Designing a nanobody against an HK97 gp10 family phage protein

How does a binder cover aromatic rings when they lie among positive charges? Our site, on an HK97 gp10 family phage protein from a Thermoplasmatales archaeon, mixes tryptophan, tyrosine and phenylalanine with lysine and arginine. The rings invite nonpolar contact, while the charged groups need either water or a polar partner.

Here is the target, which may be one domain of the protein: MNKETEIMARMNALNNAAIAMQATLEKFEEPQNIEDVADKIIEIAREKFLKFILEPLEKEENPFIMIYINKGKYDPDDEKYKDFFEKNGFKKSPQGGWHKRIRQQEYNKWLNEEKDGKKINDWILRAFEVKTQVADVQEEEK

And here is the starting nanobody: QVQLQESGGGLVQPGGSLRLSCAASGTSIDLLDVGWYRQAPGKERELVASIEFPGIIDYAESVEGRFTISRDNVKNTLYLQMNSLKPEDTAMYYCRDELSDSWGQGTQVTVSS

This is the structural model for those sequences.
């Protein structure tokens, strides 16, 4: 789902939330000053709607992902790579290869880490078949 | 494209030493996964030693302890220091960029009494 489609879906959800909030406010028995209702709606929009609009995008931009290292040019099950993958926090996969659960931004930072002006870790992208996917049990607490 | 050129081969007596060089052009040697291969007459080409970009080094069992692979980023050159040479080390030696499958032209090493 592209970002524009996701934004539109979130705007629809906000519209439904606003309708539900209106219905909730109409249940109050006390007469409500229209300026007080408008002020409250504005306050809710600033606090909750901005957070609602921004939270999913921030979450989408830095979700937990699974990285899978599979056979490409090289075989990741070769013993010479064991120390490299273990040092970098990967675990052996039951089907062969290696995997790691990490935040998207931390993965990008690791791939772009430089030593002496050279990206050291992005070598895995040339050496192996690397697949990533959003983790099903993402930012949920452990 | 990466280009590789070997040098340093020659005739040497058993127990002697040679240092092979592989000059790289087109990119920096320390960004490559590079190795030395050899092919003796009537045999298949075999890996001798490799050094991969993150610093992972591997040696064939038959040369471990006798041969040392290294690279010099200033000279953009891969080296193979061959000590305690034996007649069975006689072969054409090639350097290779593993990921691009680029090969040098080879340099002959002959170990003969």
């Amino acid at each position: 789902m592209n970002k524009e489609t996701e934004i539109m879906a979130r705007m629809n959800a906000l519209n439904n939330a606003a309708i539900a909030m209106q219905a909730t406010l109409e249940k109050f028995e006390e007469p409500q000053n229209i300026e007080d209702v408008a002020d409250k709606i504005i306050e809710i929009a600033r606090e909750k709607f901005l957070k609602f609009i921004l939270e999913p995008l921030e979450k989408e931009e830095n979700p937990f992902i699974m990285i899978y290292i599979n056979k490409g040019k090289y075989d990741p099950d070769d013993e010479k790579y064991k120390d490299f993958f273990e040092k970098n926090g990967f675990k052996k996969s039951p089907q062969g290869g290696w995997h790691k659960r990490i935040r998207q931004q931390e993965y990008n930072k690791w791939l772009n880490e430089e030593k002496d002006g050279k990206k050291i870790n992005d070598w895995i992208l040339r050496a192996f078949e690397v697949k990533t996917q959003v983790a099903d049990v993402q930012e949920e607490e452990k | 494209q990466v280009q590789l050129q070997e040098s340093g081969g020659g005739l040497v007596q058993p127990g002697g030493s040679l240092r092979l060089s592989c000059a790289a052009s087109g990119t920096s040697i320390d960004l490559l996964d590079v190795g030395w291969y050899r092919q003796a007459p009537g045999k298949e080409r075999e890996l001798v030693a490799s050094i991969e970009f993150p610093g992972i080094i591997d040696y064939a069992e038959s040369v471990e302890g006798r041969f040392t692979i290294s690279r010099d980023n200033v000279k953009n050159t891969l080296y193979l220091q061959m000590n305690s040479l034996k007649p069975e080390d006689t072969a054409m030696y090639y350097c290779r960029d593993e990921l691009s499958d680029s090969w040098g032209q080879g340099t002959q090493v002959t170990v003969s009494s």

Everything that follows is computed rather than measured, with effects on binding inferred from modelled complexes and how their interfaces score. Numbering is sequential along each chain and follows no antibody scheme.

At the start, the binder's F53, P54 and I56 gather around the target's W123, and binder D33 hydrogen-bonds to both W123 and the target's Y74. The binder's acids also pair with target lysines: D30 with K118, E52 and D58 with K80, and D101 with K73. Each round mutates the working design, meaning the best so far, and is compared with it.

1. We begin with L99F, which scores below the starting design. This CDR3 leucine rests against the target's K73, Y74 and R126. With phenylalanine, the complex cannot be modelled reliably, so we can only suspect that a rigid ring fits less well there.

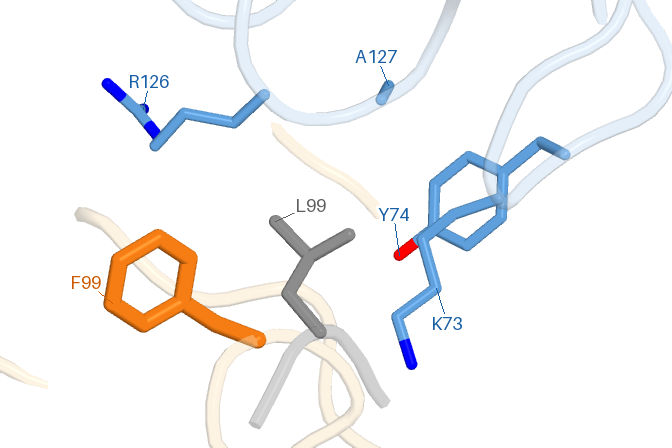
L99F overlaid on the earlier pose beside target K73, Y74 and R126, with the old side chain gray, the new one orange and target residues blue. Throughout, dashed lines are the polar contacts of just the one model drawn; the text follows the consensus of the predictions, so the two can differ.

2. D101Y is predicted to impair binding. The mutation removes a salt bridge between CDR3 and the target's K73, and no dependable pose emerges. A neutral tyrosine probably cannot replace that attraction.

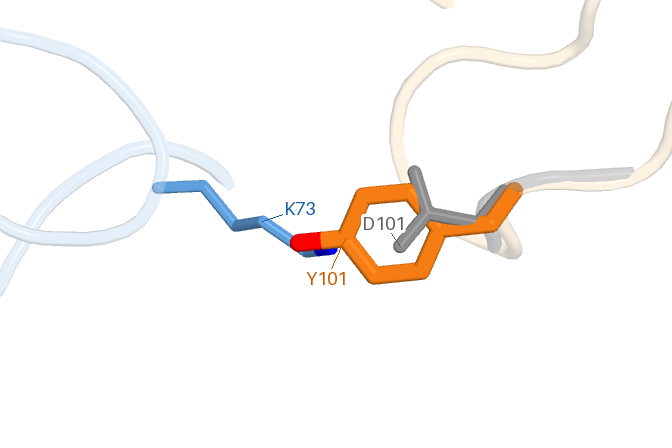
D101Y overlaid on the earlier pose, beside target K73.

3. For S50R, the predicted effect is negative. The small CDR2 serine only grazes the target's K80. Where the arginine would settle is uncertain, but it plausibly brings unwelcome bulk and positive charge toward that lysine.

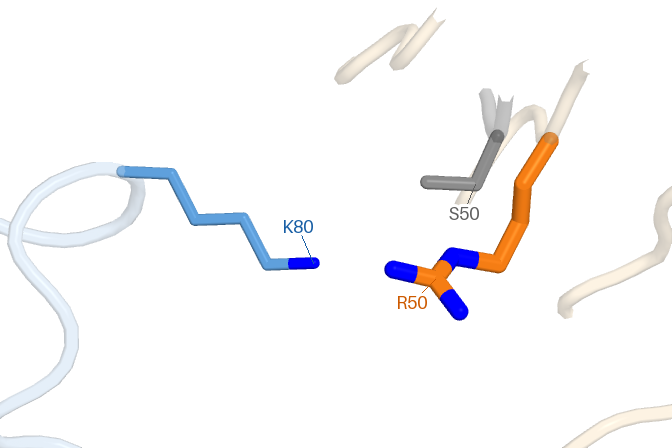
S50R with target K80.

4. L31I/L99F is predicted to bind worse. L31, in CDR1, leans on the target's K118, while L99 meets its K73, Y74 and R126. The new contacts are unresolved, and since L99F was unfavorable alone, we learn little about isoleucine at 31.

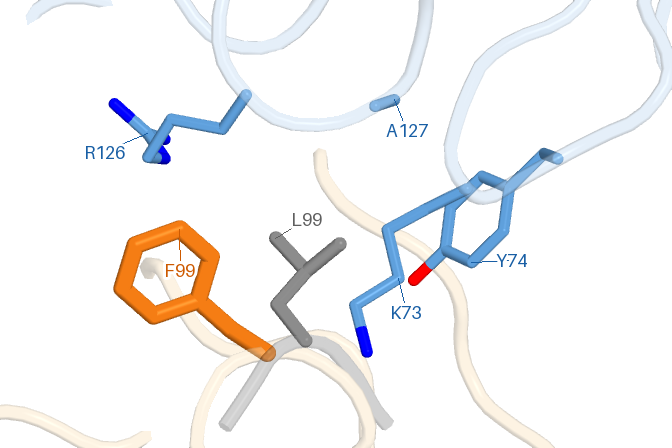
L99F overlaid on the earlier pose, among target K73, Y74, R126 and A127.

5. D58K is predicted to be harmful. The CDR2 aspartate forms a salt bridge with the target's K80, and lysine reverses its charge. Repulsion is the natural inference, although we have no trustworthy structure to show it.

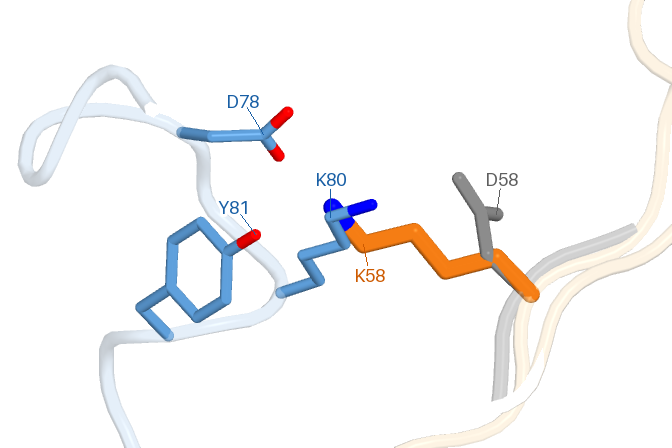
D58K overlaid on the earlier pose, near target D78, K80 and Y81.

6. L99T scores below the working design. Threonine is shorter and more polar than leucine, and may cover less of the target's Y74 and the hydrocarbon stems of K73 and R126. Its placement is uncertain, but both a larger and a smaller residue have now fallen short.

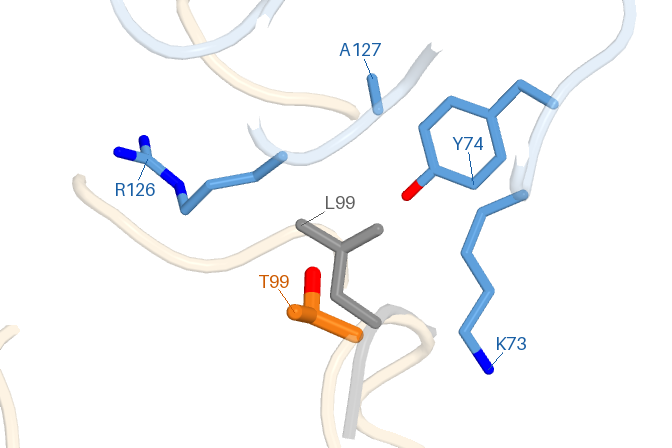
L99T overlaid on the earlier pose, beside target K73, Y74 and R126.

7. The pair D33E/D58A is predicted to impair binding. Lengthening D33, in CDR1, could disturb its hydrogen bonds to the target's Y74 and W123, while alanine at 58 cannot form the salt bridge to K80. The variant has no reliable pose, and either mutation could be responsible.

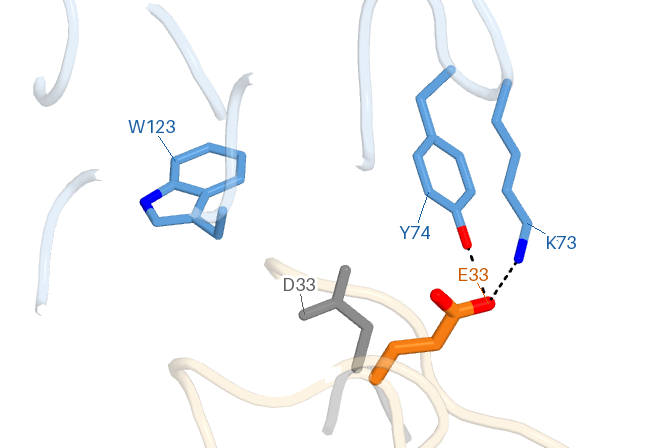
D33E with target K73, Y74 and W123.

8. With F53L/I56L, the predicted effect is negative. In CDR2, F53 touches the target's K119, I120 and W123, and I56 touches its K80, Y81 and W123. Neither leucine can be placed with confidence. Both mutations preserve nonpolar character, which suggests that shape matters at one or both positions.

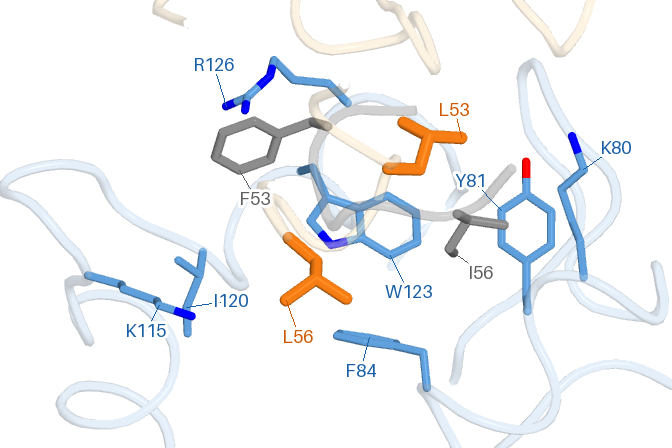
F53L/I56L among target K80, Y81, F84, I120 and W123.

9. D33Q/D58N is predicted to bind worse. Amides can still make hydrogen bonds, but asparagine lacks the charge that attracts the target's K80, and glutamine changes both length and charge beside its Y74 and W123. Either could matter, and the model leaves the new contacts unsettled.

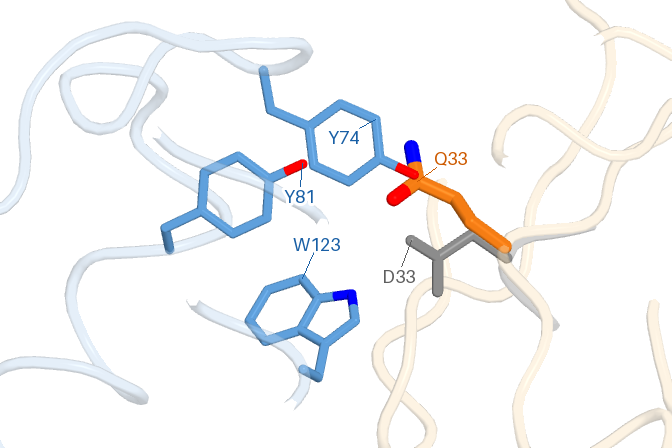
D33Q overlaid on the earlier pose, near target Y74, Y81 and W123.

10. Next, D30I scores below the working design. This CDR1 aspartate pairs with the target's K118, and the isoleucine variant gives no convincing arrangement. Perhaps a branched, greasy side chain is poorly suited to this polar spot.

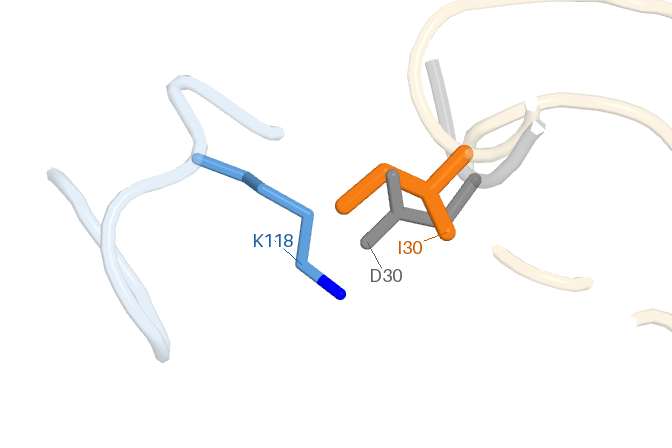
D30I beside target K118.

11. L31M/D58Y is predicted to be harmful, so we still hold the starting sequence. Methionine replaces the leucine against the target's K118, and tyrosine removes the acid facing K80. The new geometry is unclear. Losing that acid is a plausible cost, but we cannot separate it from the effect of methionine.

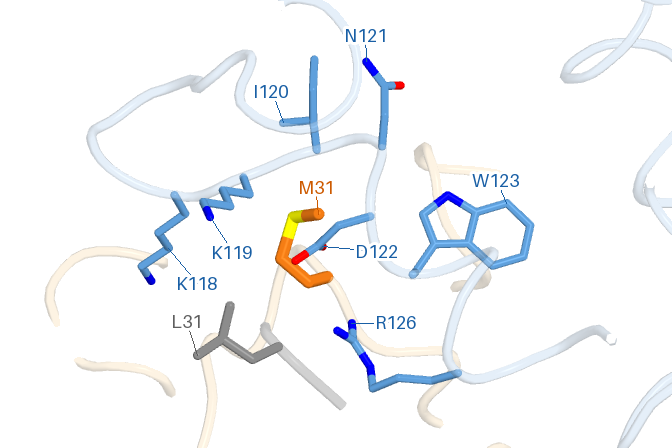
L31M near target K118, I120, W123 and R126.

12. D30E/E52T scores far above the working design and takes its place. Glutamate at 30 keeps the salt bridge to the target's K118. In CDR2, E52 touched the target's Y74, Y81 and W123, with a hydrogen bond to Y81 and a salt bridge to K80; threonine retains only the W123 contact. The contacts alone do not explain the gain. One possibility is that threonine avoids the cost of stripping water from a carboxylate among aromatic rings, but neither mutation is tested alone.

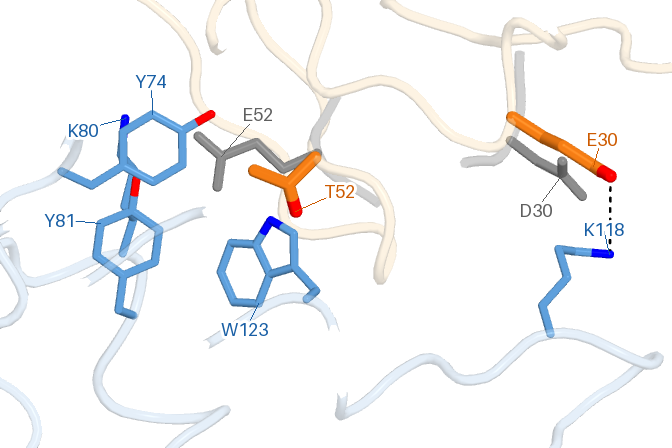
D30E/E52T with target Y74, K80, Y81, K118 and W123.

13. E30S is predicted to improve binding, and we carry it forward along with T52. The salt bridge to the target's K118 disappears, and serine makes no lasting contact with the target, so no new interaction accounts for the result. An exposed salt bridge often yields little, and a small polar residue may simply suit this loop better.

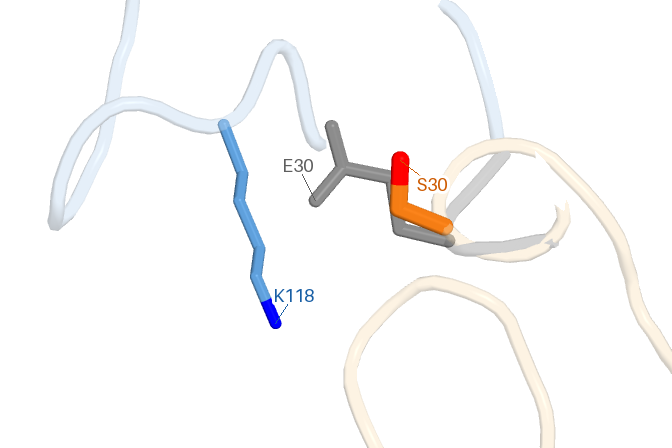
E30S beside target K118.

14. F53P is predicted to bind far worse. In the working design, phenylalanine spans the target's K118, I120 and W123, whereas proline reaches only W123. Binder E98 also loses contact with target Y74, and relief of a like-charge approach between binder R71 and target K118 evidently does not compensate. Lost nonpolar coverage is a likely cause, perhaps along with proline's constraint on the backbone.

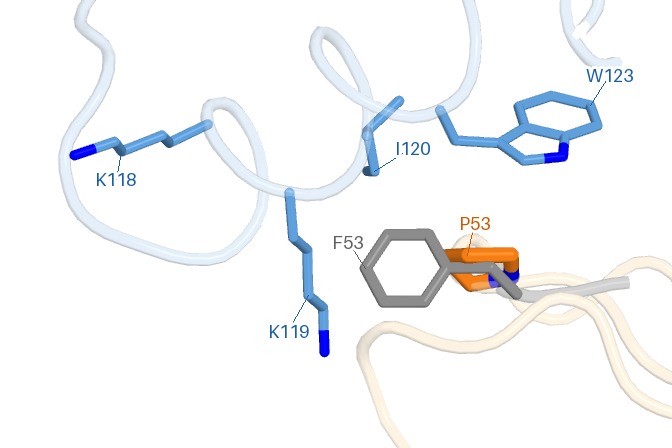
F53P with target K118, K119, I120 and W123.

15. For I56Y, the predicted effect is strongly negative. Isoleucine now nestles against the target's K80, Y81 and F84. Tyrosine may be too large for that space, though its position is too uncertain to confirm a clash.

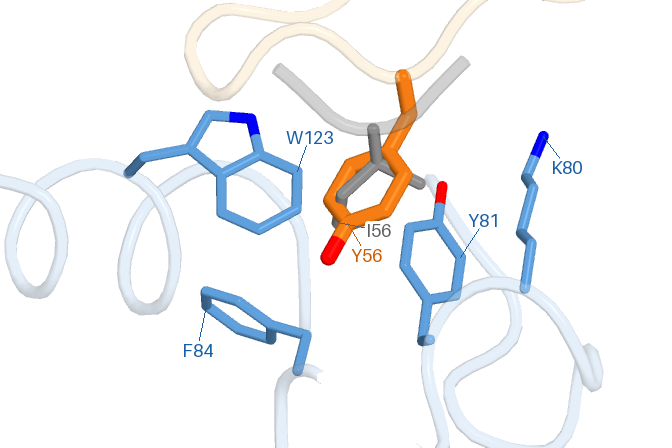
I56Y among target K80, Y81, F84 and W123.

16. D58G/L99D scores below the working design. Aspartate at 99 trades leucine's packing for salt bridges to the target's K73 and R126, while glycine gives up the bridge to K80 and hardly reaches it. Elsewhere, binder S50 and the L31 backbone gain hydrogen bonds to target K80 and R126, respectively, and binder I56 meets W123. Binder P54 and E98 lose their contacts with target F84 and Y74, and binder R71 is no longer close to K118. The new polar contacts apparently fail to repay the losses, but we cannot blame either mutation alone.

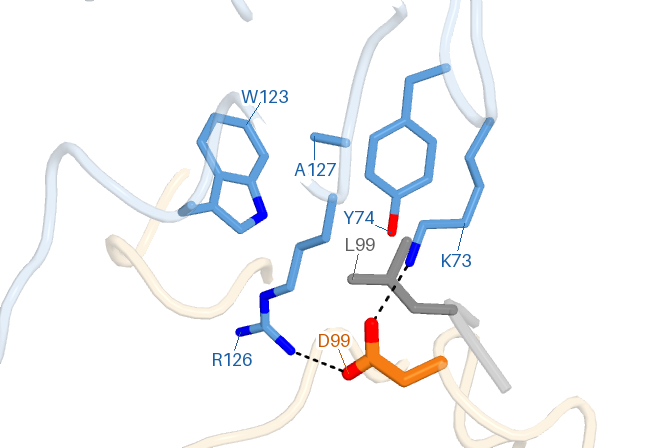
L99D with target K73, Y74, W123 and R126.

The best design overall comes from round 13 and carries D30S/E52T relative to the start. It is predicted to bind far better than the starting nanobody, with moderate confidence in the modelled interface.

Its sequence is: QVQLQESGGGLVQPGGSLRLSCAASGTSISLLDVGWYRQAPGKERELVASITFPGIIDYAESVEGRFTISRDNVKNTLYLQMNSLKPEDTAMYYCRDELSDSWGQGTQVTVSS

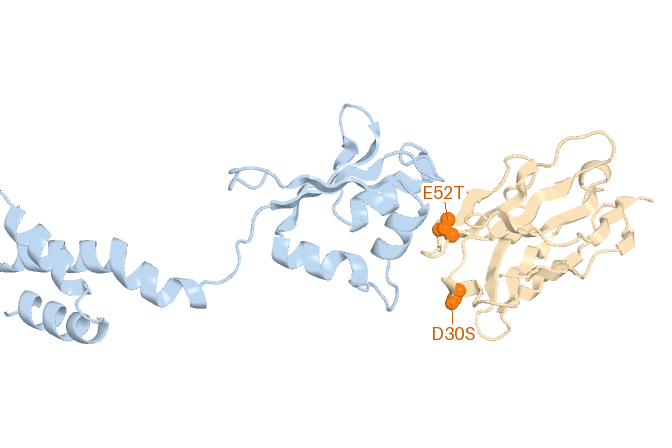
The whole final complex, with the target pale blue, the binder pale orange and the side chains changed by D30S/E52T as orange spheres.

So what does this target want? The predictions favor a closely fitted nonpolar patch in CDR2, with F53 against the target's I120 and W123, P54 against F84 and W123, and I56 against Y81 and F84. They favor leucine at binder position 99, lying across the target's K73, Y74 and R126, and an acid at 58 facing K80. Binder D33 supplies hydrogen bonds to Y74 and W123, although it is never tested alone. Small polar residues are favored at 30 and, on the evidence of a paired mutation, at 52.

The predictions argue against positive charge near the target's K80, and against the aromatic replacements tried at binder positions 56, 99 and 101, proline at 53 and isoleucine at 30. Even on this basic surface, the modelled benefit of a salt bridge depends on where it sits and what it displaces.